Student: The target is YigZ, an IMPACT family protein from Negativicutes, or possibly one domain of it: MLEYKTIEGEYFTEWEINKSRFLTYIKHVETEIEAQEFISSIKKKHFDARHNCSAYIIGERSEIQKSSDDGEPSGTAGAPMLEVLKKNELSDIIVVVTRYFGGIKLGAGGLIRAYGKSVTLGLDVSTIVKKSIFNCYKLDLNYDLLGSFENYLHQKEIRIQNKDYSDIVSFTLLLAQNDSESILKDITNLSAGRIKIEELEPVYLNIPLNTK

The starting design is a 94-residue minibinder: DDEEFVFPLNEDDEAGGDDRPFRLVVVRIDGEASFYLVSLAPDGNLETDDDVDALAFDPDDDFDSVKARAEEEDLDVSDASIDRFIELVAEQLQ

Predicted starting complex, target first:
């Protein structure tokens, strides 16, 4: 598992240069099938546009990277769009830019700039998140430990994914990787080793960047 | 703020030559530079829609990387133009 940046949800922006309109659609996707379905949906929505250009990066290692110029001159749309995604270190993202020509040509350099700018403007309105890895632990304890245990969790502001009350109390905790060893040591010491700890598979949590 | 700059890669282009229709295009958006090797139509026509090819490169791409990528895309770019491309990219980073 690797930590990486992505966006959360779907976004739309529009801007105009030399009377050409650039409509930018951005969406979180995790597979090529999802990316292609999104591209198809935008092409259907804008069936009257000659250009529905796209770029996507998928995977925790950015291992799938593709783009399309969709009738623009080769390399003037998809590549600039993909470059913006790469420079922002984003993955699991699809961007589609629909262009309506306005009668004034932009030239090759102008197209490259306009498509790159379109993606940048779209990202400016997008919620960018870090998919951070959290270790996941199931802790089983007797009720006599519950008070001191809950006080510790509260003091350390530890994320609790789940609580389950039966003849024993079960907690599922999400611990930042940097803190896991220390926190588990504290829990063992606090309980004199009487808390049963089971390591579960780690999970991704979306941590917003620039939390304002 | 946002800018594009176009540089000829062959001195013959500046003197009215017509055999080397390649350019470096540098695009800056919010201070971030991107670098493109752009091929024009074989007849030197600057009209856009059908006869332009653009390849994006990292500033760290070396001669062999640029040449291999151009050959993969069937672009007949000269060694001199690739050398000039790399030189200009380095100048833009100073």
């Amino acid at each position: 598992m690797l930590e990486y940046k992505t966006i959360e949800g779907e976004y739309f922006t529009e801007w105009e240069i030399n009377k050409s309109r650039f409509l930018t659609y951005i969406k979180h996707v995790e597979t090529e099938i999802e990316a292609q379905e999104f591209i198809s949906s935008i092409k259907k929505k804008h069936f009257d546009a000659r250009h529905n250009c796209s770029a996507y990066i998928i995977g925790e290692r950015s291992e799938i990277q593709k783009s399309s110029d969709d009738g623009e001159p080769s390399g003037t749309a998809g590549a600039p769009m993909l470059e913006v995604l790469k420079k922002n270190e984003l993955s699991d993202i699809i961007v589609v830019v629909t262009r309506y020509f306005g009668g004034i040509k932009l030239g090759a350099g102008g197209l490259i700039r306009a498509y790159g700018k379109s993606v940048t403007l779209g990202l400016d309105v997008s919620t960018i998140v870090k998919k951070s890895i959290f270790n996941c632990y199931k802790l089983d304890l007797n009720y006599d430990l519950l008070g001191s245990f809950e006080n510790y969790l509260h003091q350390k502001e530890i994320r609790i994914q789940n609580k389950d009350y039966s003849d024993i109390v079960s907690f599922t905790l999400l611990l930042a990787q940097n803190d896991s060893e220390s926190i588990l040591k504290d829990i063992t010491n606090l309980s004199a080793g009487r808390i049963k700890i089971e390591e579960l598979e780690p999970v991704y949590l979306n941590i917003p960047l620039n939390t304002k | 703020d946002d800018e594009e700059f176009v540089f000829p890669l062959n001195e013959d282009d500046e003197a009215g030559g017509d055999d080397r229709p390649f350019r470096l295009v540098v695009v800056r958006i919010d201070g971030e530079a991107s670098f493109y090797l752009v091929s024009l139509a074989p007849d030197g026509n600057l009209e856009t829609d059908d006869d332009v090819d653009a390849l994006a490169f990292d500033p760290d791409d070396d001669f062999d990387s640029v040449k291999a990528r151009a050959e993969e895309e069937d672009l007949d770019v000269s060694d001199a133009s690739i050398d000039r491309f790399i030189e200009l990219v380095a100048e833009q980073l100073q």

Where do they meet?

Tutor: The binder's strands lie against the target's helical P80, G109, I112, R113, G116, K117 and T120, and its backbone pairs with S74 in a target loop. All structures and binding outcomes here are computed predictions, not measurements.

Student: The first trial mutates the binder with E4V, V6Y, N10D and D50E. Does binding go up, down or stay flat?

Tutor: Up, as predicted, making this the best design so far. V4 gives up a salt bridge to the target's R113 but keeps its packing. Y6 reaches the target's G109, packing there and hydrogen-bonding to its backbone, which glycine leaves accessible. E50 pairs with the target's K105, while D10 makes no steady contact. The mutations share the credit.

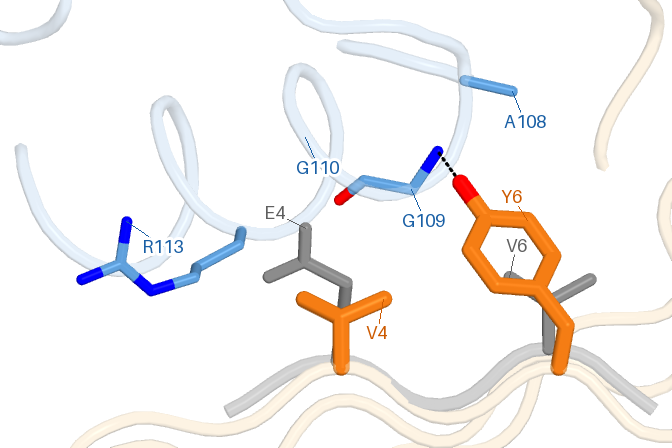
E4V and V6Y near the target's G109 and R113, with old side chains gray, new ones orange and target residues blue. Throughout, dashed lines are the polar contacts of just the one model drawn; the discussion ignores those that don't recur across predictions.

Student: Is binding lower or higher after V27H, D30Y and Y36I?

Tutor: Much lower in the prediction, with no reliable pose. V27 and Y36 had both covered the target's I112, so a polar histidine and a shorter isoleucine may spoil that hydrophobic patch.

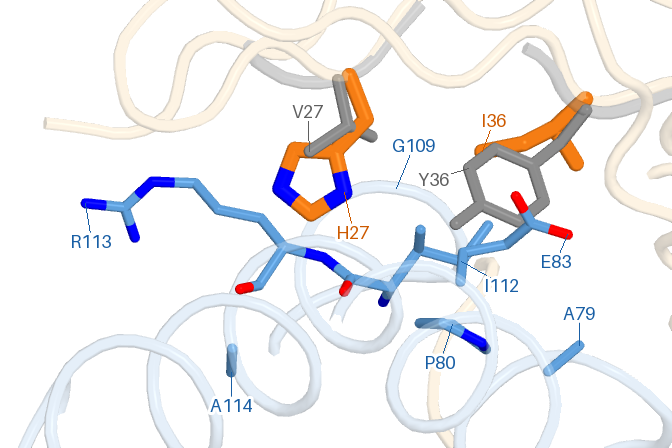
V27H and Y36I laid onto the earlier pose, near the target's P80, I112 and R113.

Student: Do D2M, L46H and D49E help, hurt or make no difference?

Tutor: They hurt predicted binding badly. H46 gains a backbone hydrogen bond to the target's A108, and E49 a salt bridge to its R99. But uncharged M2 loses salt bridges to the target's R113 and K117, and the binder's I29 leaves K117, which may outweigh those gains.

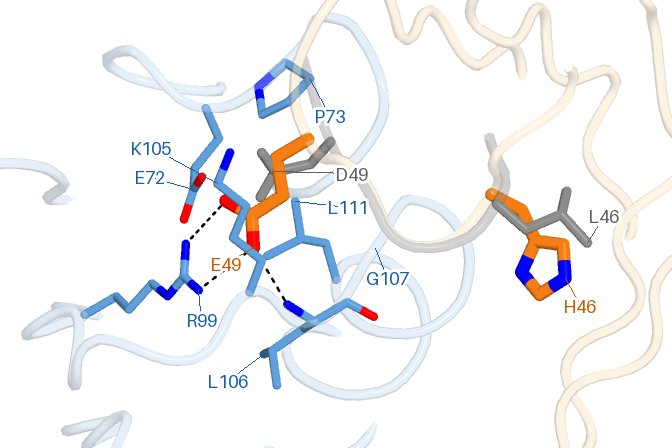
D49E and L46H near the target's R99, K105 and L111.

Student: Your verdict on V4E, Y36W and D49T: tighter, looser or the same?

Tutor: Predicted tighter, and all are carried forward. E4 restores the salt bridge to the target's R113. The larger W36 keeps the target's P80 and I112 and adds A79 and E83. T49 removes a negative charge near the target's E72 and packs against P73. Any of these could contribute.

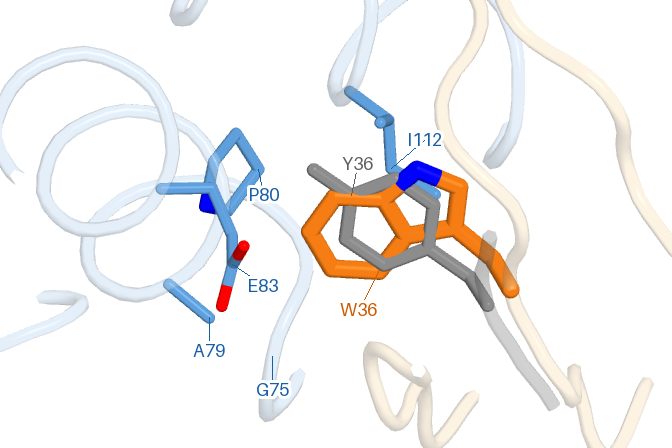
Y36W against the target's A79, P80, E83 and I112.

Student: Do you think E3T, V25A, R28Y and E47N push affinity up or down?

Tutor: Far down, by prediction. These positions only graze the target, so their own contacts explain little. Elsewhere, the binder's I29 loses the target's K117 and T120, and D30 loses its salt bridge to K117, suggesting an indirect shift.

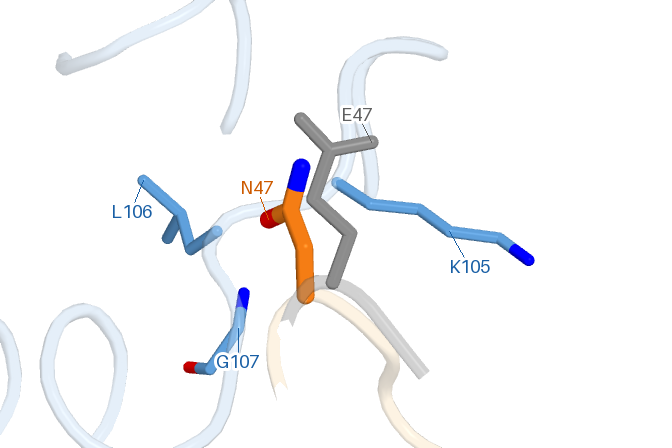
E47N beside the target's K105, L106 and G107.

Student: With Y6L, L46F and A54G, is the binder stronger or weaker than the best design so far?

Tutor: It is predicted to be much weaker, and its placement is uncertain. Leucine cannot make Y6's hydrogen bond to the target's G109. Glycine may also loosen the strand where A54 pairs with the target's S74.

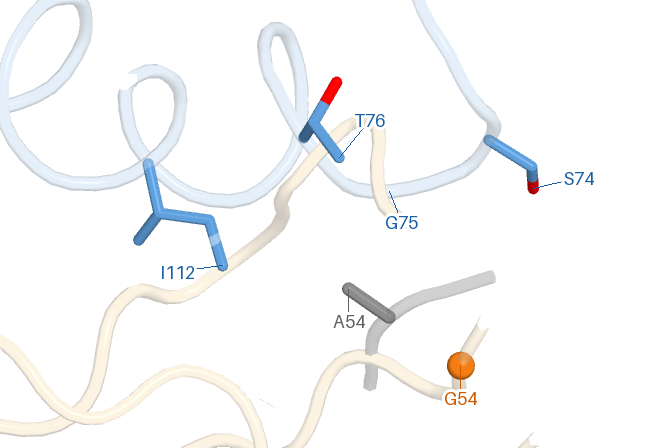
A54G laid onto the earlier pose, near the target's S74 and G75.

Student: Up, down or flat for E32R, L46P and E73K?

Tutor: Computed binding goes up, giving a new best design so far. L46 only brushed the target, whereas P46 forms a backbone hydrogen bond with its A108, perhaps because proline stiffens the loop. The binder's D53 also regains a hydrogen bond to the target's S74. R32 just grazes the target's N88 and K73 has no steady contact, though neither can be discounted.

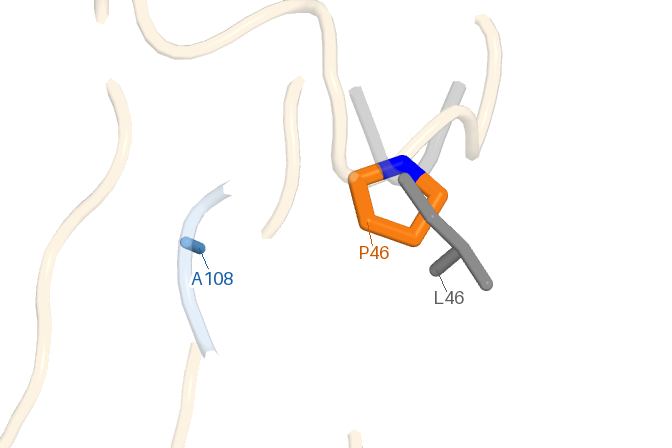
L46P beside the target's A108.

Student: Do E4D, I29V, E47K and A54L leave binding lower or higher?

Tutor: Far lower, as modelled, with no dependable pose. Shorter side chains at 4 and 29 may fall short of the target's R113, K47 puts a positive charge by its K105, and L54 may crowd its G75.

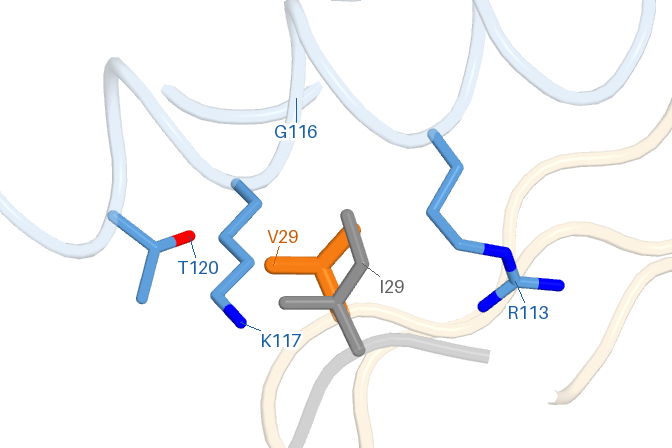
I29V near the target's R113, G116, K117 and T120.

Student: How would you rate D2A, E4N and I29M?

Tutor: They hurt the prediction severely. Neutralizing D2 and E4 removes their salt bridges to the target's K117 and R113, and D30's bridge to K117 goes too. M29 keeps the target's G116 and K117 but loses R113 and T120. Both charge pairing and packing deteriorate.

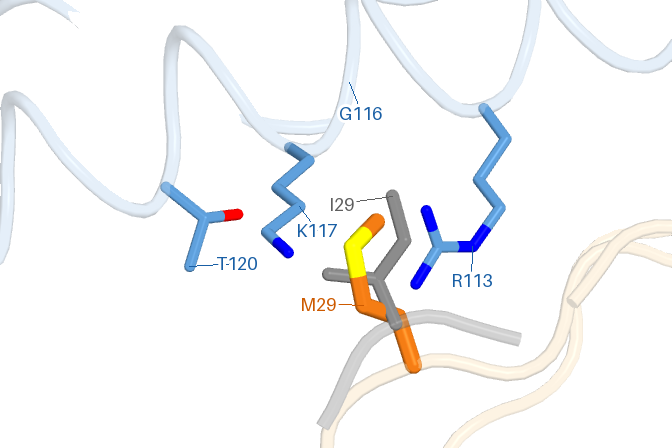
I29M near the target's R113, G116, K117 and T120.

Student: Tighter, looser or the same with E4V, Y6E, W36F and D53V?

Tutor: Predicted much looser. F36 keeps tryptophan's contacts, but E6 loses the hydrogen bond to the target's G109, V53 the one to S74, and V4 the salt bridge to R113. E4V was part of an earlier improvement, so I suspect the lost hydrogen bonds more.

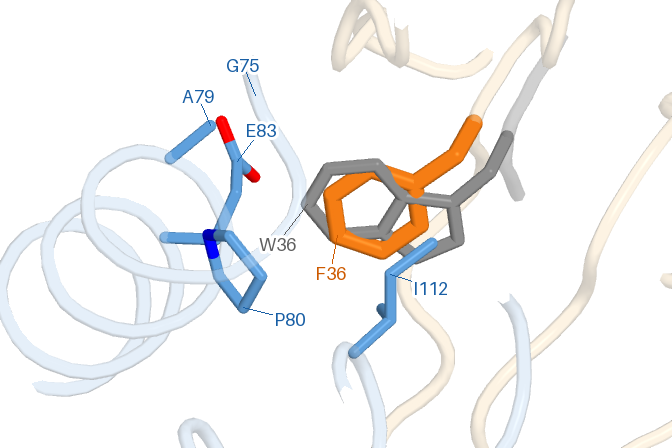
W36F against the target's A79, P80 and I112.

Student: Which way do I29L, T49I and A54I push affinity?

Tutor: Sharply down, in the prediction. L29 keeps the target's G116 and picks up V84, but loses R113, K117 and T120, so isoleucine's shape may matter. I49 keeps threonine's contacts. I54 reaches the target's T76 and I112 but forfeits the backbone bond to S74.

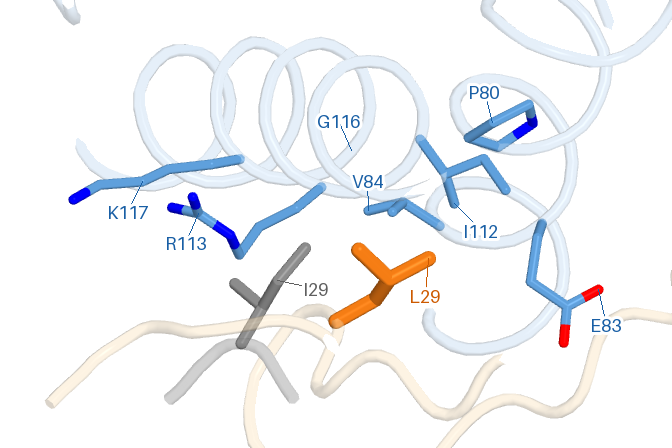
I29L near the target's V84, R113, G116 and K117.

Student: Stronger or weaker with R32E, P46M and E47P?

Tutor: Weaker, as computed. E32 stays peripheral. P47 packs against the target's G107 and A108, but M46 loses the backbone bond to A108, and Y6 stops packing on the target's G109. A proline one position along apparently does not substitute.

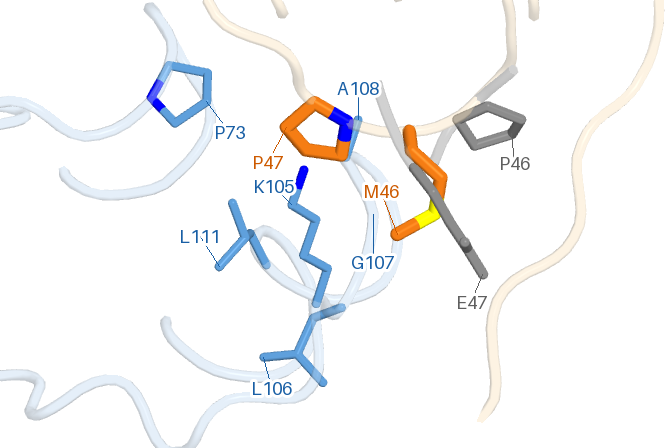
E47P and P46M near the target's K105, G107 and A108, with the old binder laid onto the new pose.

Student: Do R28F, E47K, A54V and D58E send binding up, down or nowhere?

Tutor: Predicted binding goes far down. V54 keeps the backbone bond to the target's S74 and adds I112, E58 gains a salt bridge to its K87, and F28 stays marginal. However, K47 draws back from the target's K105, plausibly through repulsion, while Y6's packing and D30's salt bridge disappear.

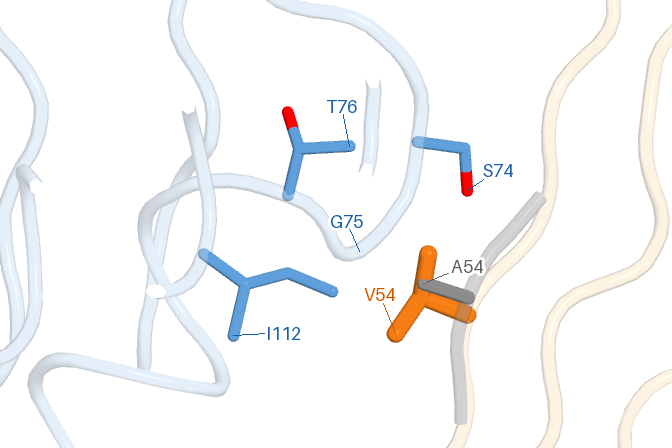
A54V near the target's S74, G75 and I112.

Student: Lower or higher after E3T, E4Q and V52A?

Tutor: Much lower by prediction, and no trustworthy pose emerges. Q4 lacks the charge that paired with the target's R113, and alanine may be too small to span its P73 and A108 as V52 did.

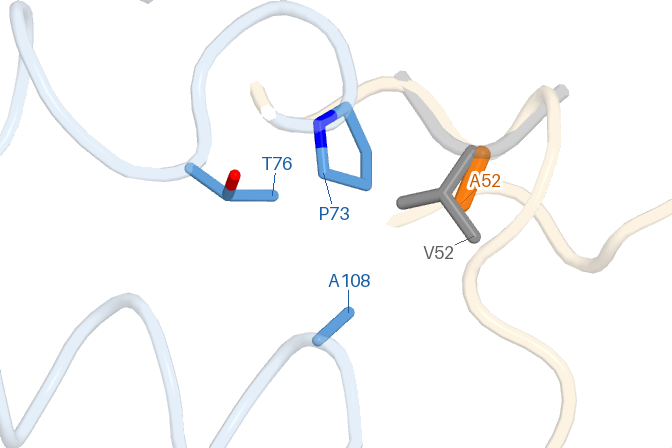
V52A near the target's P73, T76 and A108.

Student: Are Y6T, E47D and V52Y helpful, harmful or neutral?

Tutor: Very harmful to predicted binding, again without a settled pose. Threonine is probably too short to reach the target's G109 as Y6 did, and tyrosine may be too bulky where V52 pairs with its S74.

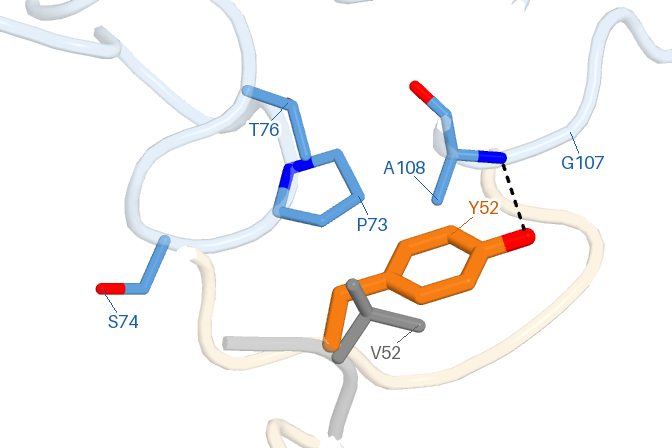
V52Y near the target's P73, S74 and A108.

Student: What is the verdict on D2S, R32Y and D58E?

Tutor: About the same predicted binding, so the best design so far stands. S2 trades the salt bridge to the target's K117 for a hydrogen bond to R113, Y32 packs against its K87, and E58 remains near its like-charged E83. The new contacts may offset the losses, which include D30's salt bridge.

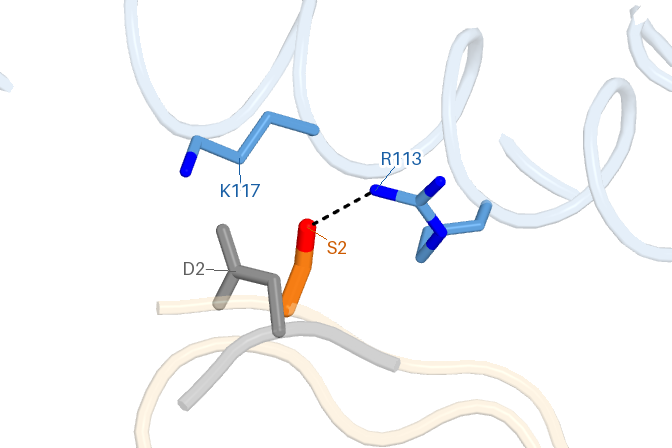
D2S near the target's R113 and K117.

Student: Would you expect E47T, V52Y and A54I to move affinity up or down?

Tutor: Far down, as modelled. T47 only skims the target's K105. Y52 keeps the target's P73 and A108, and I54 adds T76 and I112, but both lose their backbone bonds to S74, and D53's hydrogen bond goes too. Bulk here seems to pry the chains apart.

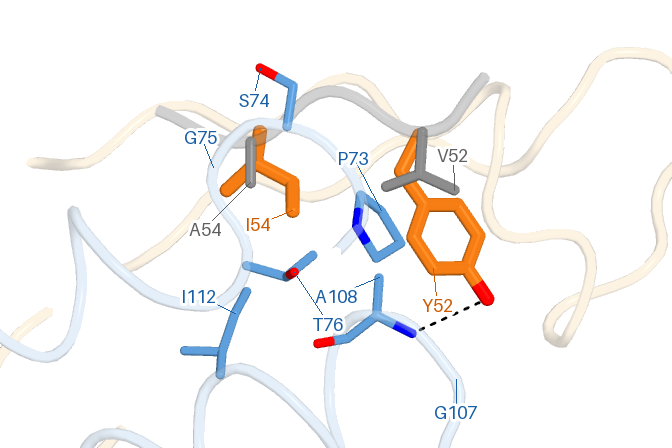
V52Y and A54I near the target's P73, S74, G75 and I112.

Student: Which design comes out best overall?

Tutor: The one reached with E32R, L46P and E73K, which also retains V6Y, N10D, Y36W, D49T and D50E. It has a confidently modelled interface and far better predicted binding than the start: DDEEFYFPLDEDDEAGGDDRPFRLVVVRIDGRASFWLVSLAPDGNPETTEDVDALAFDPDDDFDSVKARAEEKDLDVSDASIDRFIELVAEQLQ

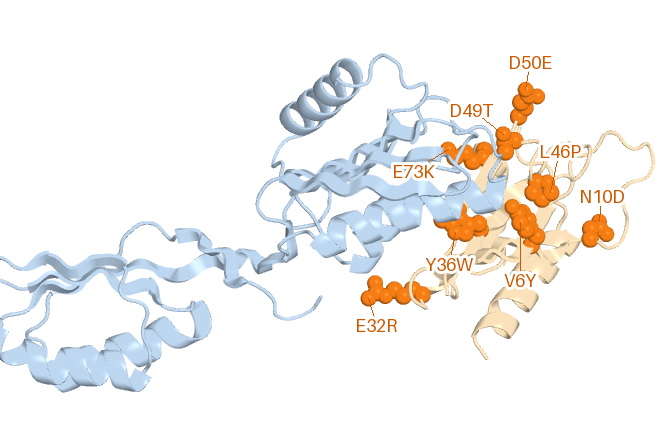
The final complex, with the target pale blue, the binder pale orange and side chains that differ from the start as orange spheres.

Student: So what does this target want from a binder?

Tutor: The predictions favor V27 and a large aromatic at 36 over the target's I112, with isoleucine at 29 along the helix from R113 to T120. They favor tyrosine at 6 to reach the backbone of the target's G109, proline at 46 beside its A108, and neutral threonine at 49. Acidic residues at 2, 4 and 30 complement the target's R113 and K117, though individual salt bridges can be traded. Compact V52 and A54, with polar D53 between them, hold the target's S74.

They disfavor resizing 52 or 54, replacing Y6 or I29, putting lysine at 47, and removing the acids at 2 and 4 together. Every trial combines mutations, so each of these preferences is an inference.